# An antibody Fv against a DUF2622 protein from Cupriavidus

A phenylalanine sits in a loop of the target, flanked by an arginine and a glutamate, with helices and strands forming the rest of the site. The target is a DUF2622 domain-containing protein from Cupriavidus, possibly just one domain of it. All structures and binding outcomes here are computed rather than measured.

Target sequence: MQYLARITIHNGTYLEYEALHQRMHAIGFVRVIRAANGVRYSLPDATYVGERFEAVAAVQQLVANQAKQAAPMRGTPQVFVCDYNLAAWSGLPVAK

Starting Fv: VH: EVKLEESGGGLVQPGGSMKLSCAASGFTFSSYTMDWVRQSPEKGLEWVAEIGSKNLDYAIHYAESVKGRFTVSRDDSKSSVYLQMNSLRAEDTGIYYCSGNQFEYWGQGTLVTVSA VL: QVVLTQSPGIMSASPGEKVTITCSASSSVLFVYWFQQKPGTSPKLWIYSTSNLASGVPARFRGSGSGTSYSLTISRMEAEDAATYYCQQDEDLPITFGGGTKLEIK

Numbering is sequential along each chain, with no antibody scheme applied. Binder residues are marked heavy-chain or light-chain, and the residues they contact are the target's. Each variant is compared with the parent, the best design so far.

At the start, heavy-chain CDR-H2 lies against the target's strands. Heavy-chain Q102 and light-chain Y33, L45 and Y48 surround the target's phenylalanine, F53, while light-chain CDR-L1 and CDR-L3 reach the helices.

## Heavy-chain N55L

This change is predicted to boost binding, and the variant becomes the parent. In CDR-H2, the asparagine hydrogen-bonds to target Q2 and E51, whereas leucine packs against Q2, V49 and G50. Covering this partly nonpolar patch probably outweighs the lost polar contacts. Elsewhere, heavy-chain Q102 and light-chain Y33 gain hydrogen bonds to target R52, and heavy-chain K54 loses a backbone hydrogen bond to R34.

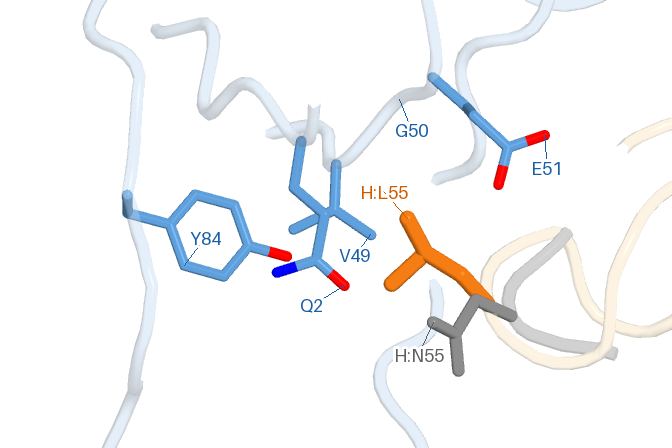
Heavy-chain N55L beside target Q2, V49, G50 and E51, with the old side chain gray, the new one orange and target residues blue. Here and below, any dashes link polar atoms that lie close in one sampled model; the text follows the consensus of the predictions, so the two can differ.

## Heavy-chain S31E

Predicted binding is essentially unchanged, so the parent stays. Either residue at this CDR-H1 position only grazes target E51, which may explain why the added charge is tolerated. Heavy-chain S53 loses its hydrogen bond to E51 at no evident cost.

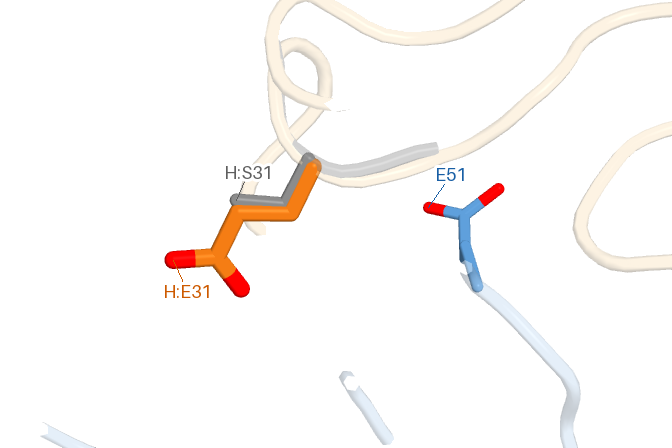
Heavy-chain S31E with target E51.

## Heavy-chain L55G + L56K + light-chain D90S

The combination is predicted to diminish binding sharply and is discarded. Glycine gives up the packing of heavy-chain L55. The neighboring lysine trades packing on target V30 and G50 for contact with E51, including its backbone. In CDR-L3, serine cannot keep the aspartate's salt bridge to target R52, and other hydrogen bonds to R52 vanish too. Any of these losses could contribute.

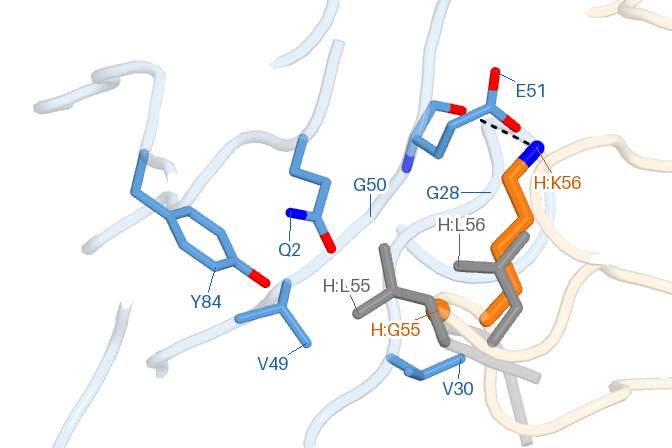
Heavy-chain L55G + L56K near target G28, V30, V49, G50 and E51.

## Heavy-chain D57N

A large drop in predicted binding rules this variant out. The CDR-H2 aspartate forms salt bridges with target R34 and R40. Asparagine is similar in size but neutral, and the variant cannot be placed reliably on the target. Its contacts are therefore unknown, but the negative charge is probably what these arginines require.

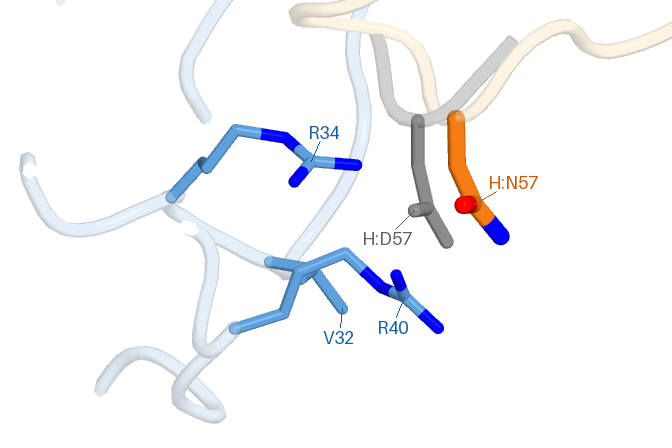
Heavy-chain D57N with target V32, R34 and R40.

## Heavy-chain Q102M + light-chain D90T

Binding is predicted to fall steeply, and the parent is retained. The CDR-H3 glutamine hydrogen-bonds to target R52, E54 and the backbone of F53, while methionine keeps only packing on F53. Threonine also forfeits the light-chain salt bridge to R52. Stripping polar partners from this charged stretch is a likely cause, though the changes cannot be judged separately.

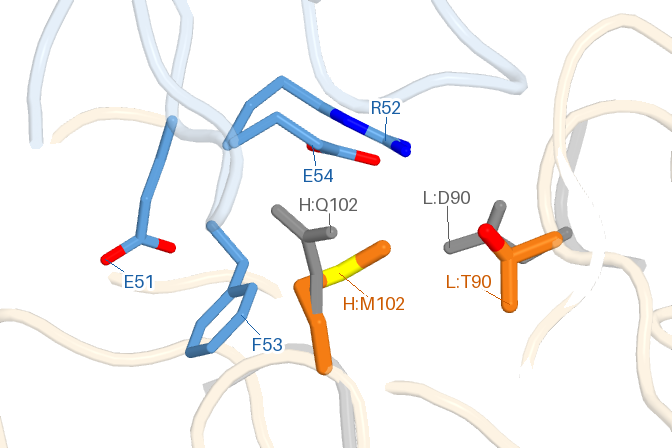
Heavy-chain Q102M + light-chain D90T around target R52, F53 and E54.

## Light-chain Y33W

Tryptophan is predicted to diminish binding greatly and is not kept. The CDR-L1 tyrosine packs on target F53 and hydrogen-bonds to R52 and E54. No trustworthy arrangement emerges for the variant, so we can only infer that the larger ring fits poorly or that the hydroxyl is missed.

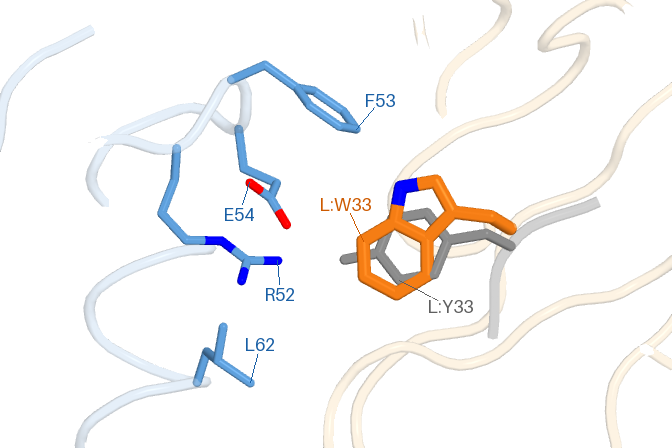
Light-chain Y33W with target R52, F53 and E54.

## Light-chain Y48N

This framework change is predicted to weaken binding severely, so the parent stands. Asparagine still lies against target F53, but offers less nonpolar surface than tyrosine. Light-chain L30 and F31 lose some helix packing, and light-chain D90 exchanges its R52 salt bridge for a backbone hydrogen bond. The ring may help seat the whole light chain.

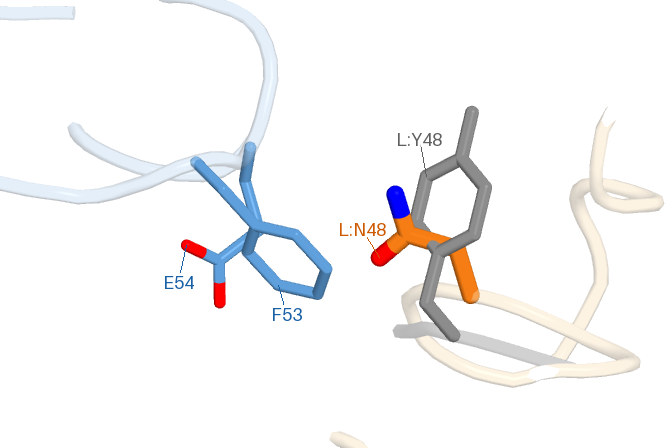
Light-chain Y48N beside target F53 and E54.

## Heavy-chain S31E + E104Q + light-chain S49T

Together these changes are predicted to boost binding, giving a new parent. The CDR-H3 glutamine packs on target F53 and the CDR-L2 threonine on E54, where their predecessors made only glancing contact. Heavy-chain E31 remains peripheral and made no difference alone, so the added packing is the likelier explanation. The gain comes despite lost hydrogen bonds to target R52 and light-chain D90 approaching the like-charged E54.

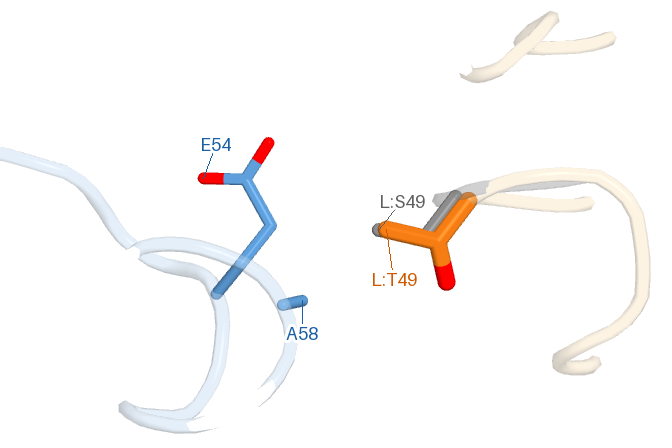
Light-chain S49T with target E54 and A58.

## Light-chain Y48R

Arginine is predicted to diminish binding and is set aside. It packs on target F53 as tyrosine does, so the contacts do not explain the loss. A flexible, charged side chain may cover the phenylalanine less well than a rigid ring.

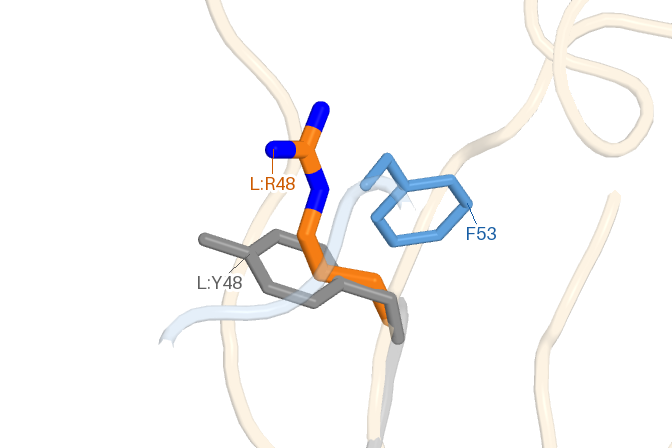
Light-chain Y48R against target F53.

## Heavy-chain T33K

The predicted effect is negligible, and threonine stays. This CDR-H1 residue hydrogen-bonds to target E51, which lysine merely brushes despite its complementary charge. Scattered gains and losses elsewhere, including new light-chain E91 packing on target L62, may cancel out.

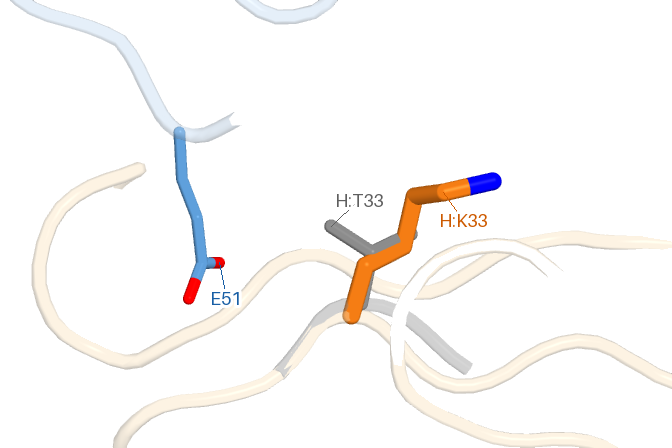
Heavy-chain T33K with target E51.

## Heavy-chain E31S + light-chain T49S + E91D

Predicted binding declines, leaving the parent in place. Heavy-chain position 31 stays peripheral, while the light-chain serine loses threonine's packing on target E54. In CDR-L3, the shorter aspartate keeps a backbone hydrogen bond to target Q66 but loses glutamate's bond to N65. Either shortened light-chain residue could be responsible.

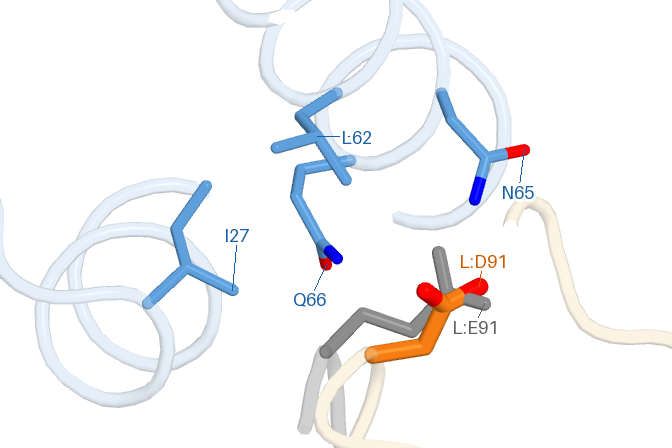
Light-chain E91D near target L62, N65 and Q66.

## Heavy-chain L56Y + Q102L + light-chain L93Y

This set is predicted to diminish binding heavily and is dropped. Heavy-chain Y56 hydrogen-bonds to the target backbone at G28 and E51 but loses packing on V30 and G50. Heavy-chain L102 cannot make glutamine's hydrogen bonds, and light-chain Y93 loses leucine's contact with target A26. The Fv also shifts on the target, making individual effects hard to separate.

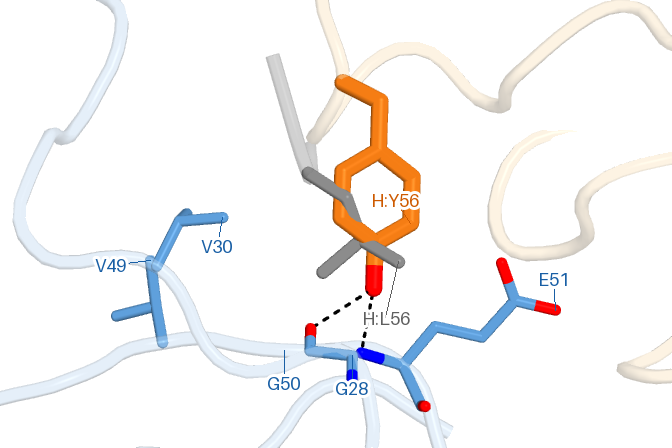
Heavy-chain L56Y near target G28, V30, G50 and E51.

## Heavy-chain L56R + N101A

The pair is predicted to boost binding and is carried forward as the parent. Arginine gives up leucine's packing on target V30 and G50, but forms a salt bridge with E51 and a hydrogen bond to its backbone, despite lying near the positive R52. Heavy-chain D57 now packs on V30, and heavy-chain Y58 on R34. Heavy-chain position 101 has little contact with F53 either way, so the salt bridge is a plausible but unproven source of the gain.

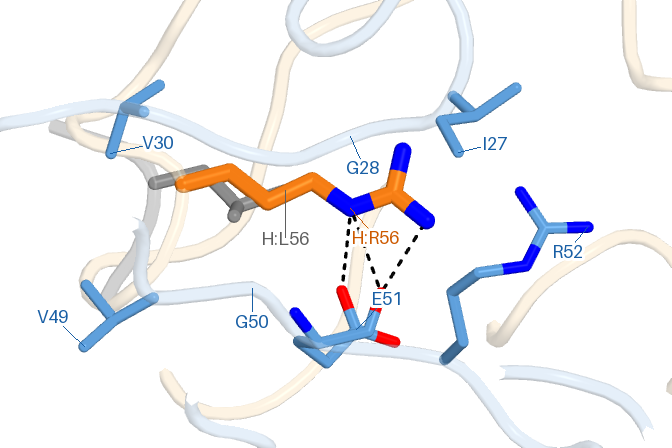
Heavy-chain L56R with target G28, V30, E51 and R52.

## Heavy-chain E31S + R56L + light-chain T49S

These reversions are predicted to diminish binding and are not adopted. Leucine recovers packing on target V30 and G50 but loses the E51 salt bridge, light-chain S49 loses packing on E54, and heavy-chain S31 remains marginal. The result fits a role for the arginine, the threonine or both.

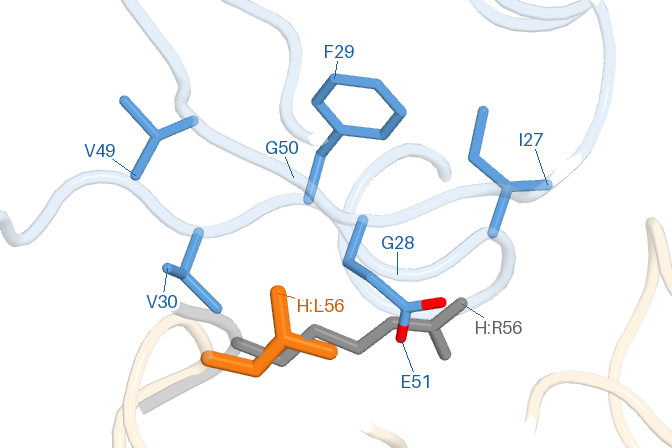
Heavy-chain R56L with target G28, V30, G50 and E51.

## Light-chain Y48F

Phenylalanine leaves predicted binding about level, so tyrosine remains. Both rings pack on target F53. Alongside the asparagine and arginine variants, this suggests that the ring matters and the hydroxyl is dispensable.

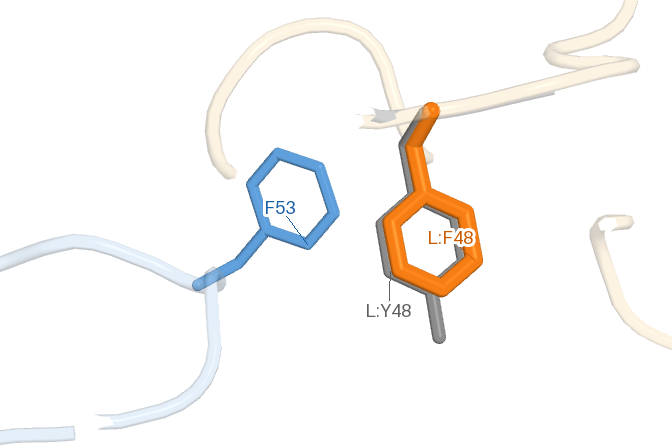
Light-chain Y48F against target F53.

## The resulting design

The best design carries heavy-chain S31E + N55L + L56R + N101A + E104Q and light-chain S49T. It is predicted to bind far better than the starting Fv, and its interface is modelled with confidence.

Final Fv: VH: EVKLEESGGGLVQPGGSMKLSCAASGFTFSEYTMDWVRQSPEKGLEWVAEIGSKLRDYAIHYAESVKGRFTVSRDDSKSSVYLQMNSLRAEDTGIYYCSGAQFQYWGQGTLVTVSA VL: QVVLTQSPGIMSASPGEKVTITCSASSSVLFVYWFQQKPGTSPKLWIYTTSNLASGVPARFRGSGSGTSYSLTISRMEAEDAATYYCQQDEDLPITFGGGTKLEIK

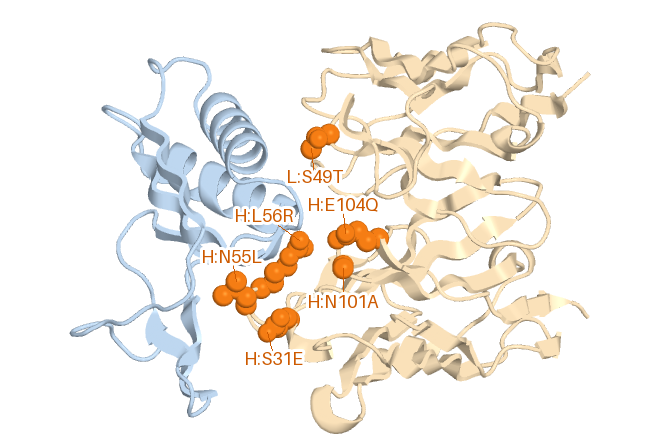
The final complex, with the target pale blue, the binder pale orange and side chains that differ from the start as orange spheres.

## What this target wants from a binder

Around target F53, the predictions favor an aromatic ring at light-chain 48 and tyrosine at light-chain 33. They also favor polar partners for this loop, notably heavy-chain Q102, although it was only replaced alongside other changes.

Along the strands, they favor an acidic heavy-chain 57 facing target R34 and R40, and leucine at heavy-chain 55 over V49 and G50. Heavy-chain R56 against E51, heavy-chain Q104 against F53 and light-chain T49 against E54 are supported only within combinations. On the helices, light-chain L30, F31 and L93 supply nonpolar packing, and light-chain E91 reaches L62 and Q66.

The predictions argue against neutralizing heavy-chain D57, enlarging light-chain Y33 to tryptophan or removing the ring at light-chain 48. More tentatively, they discourage nonpolar residues at heavy-chain 102 and loss of the charge on light-chain D90.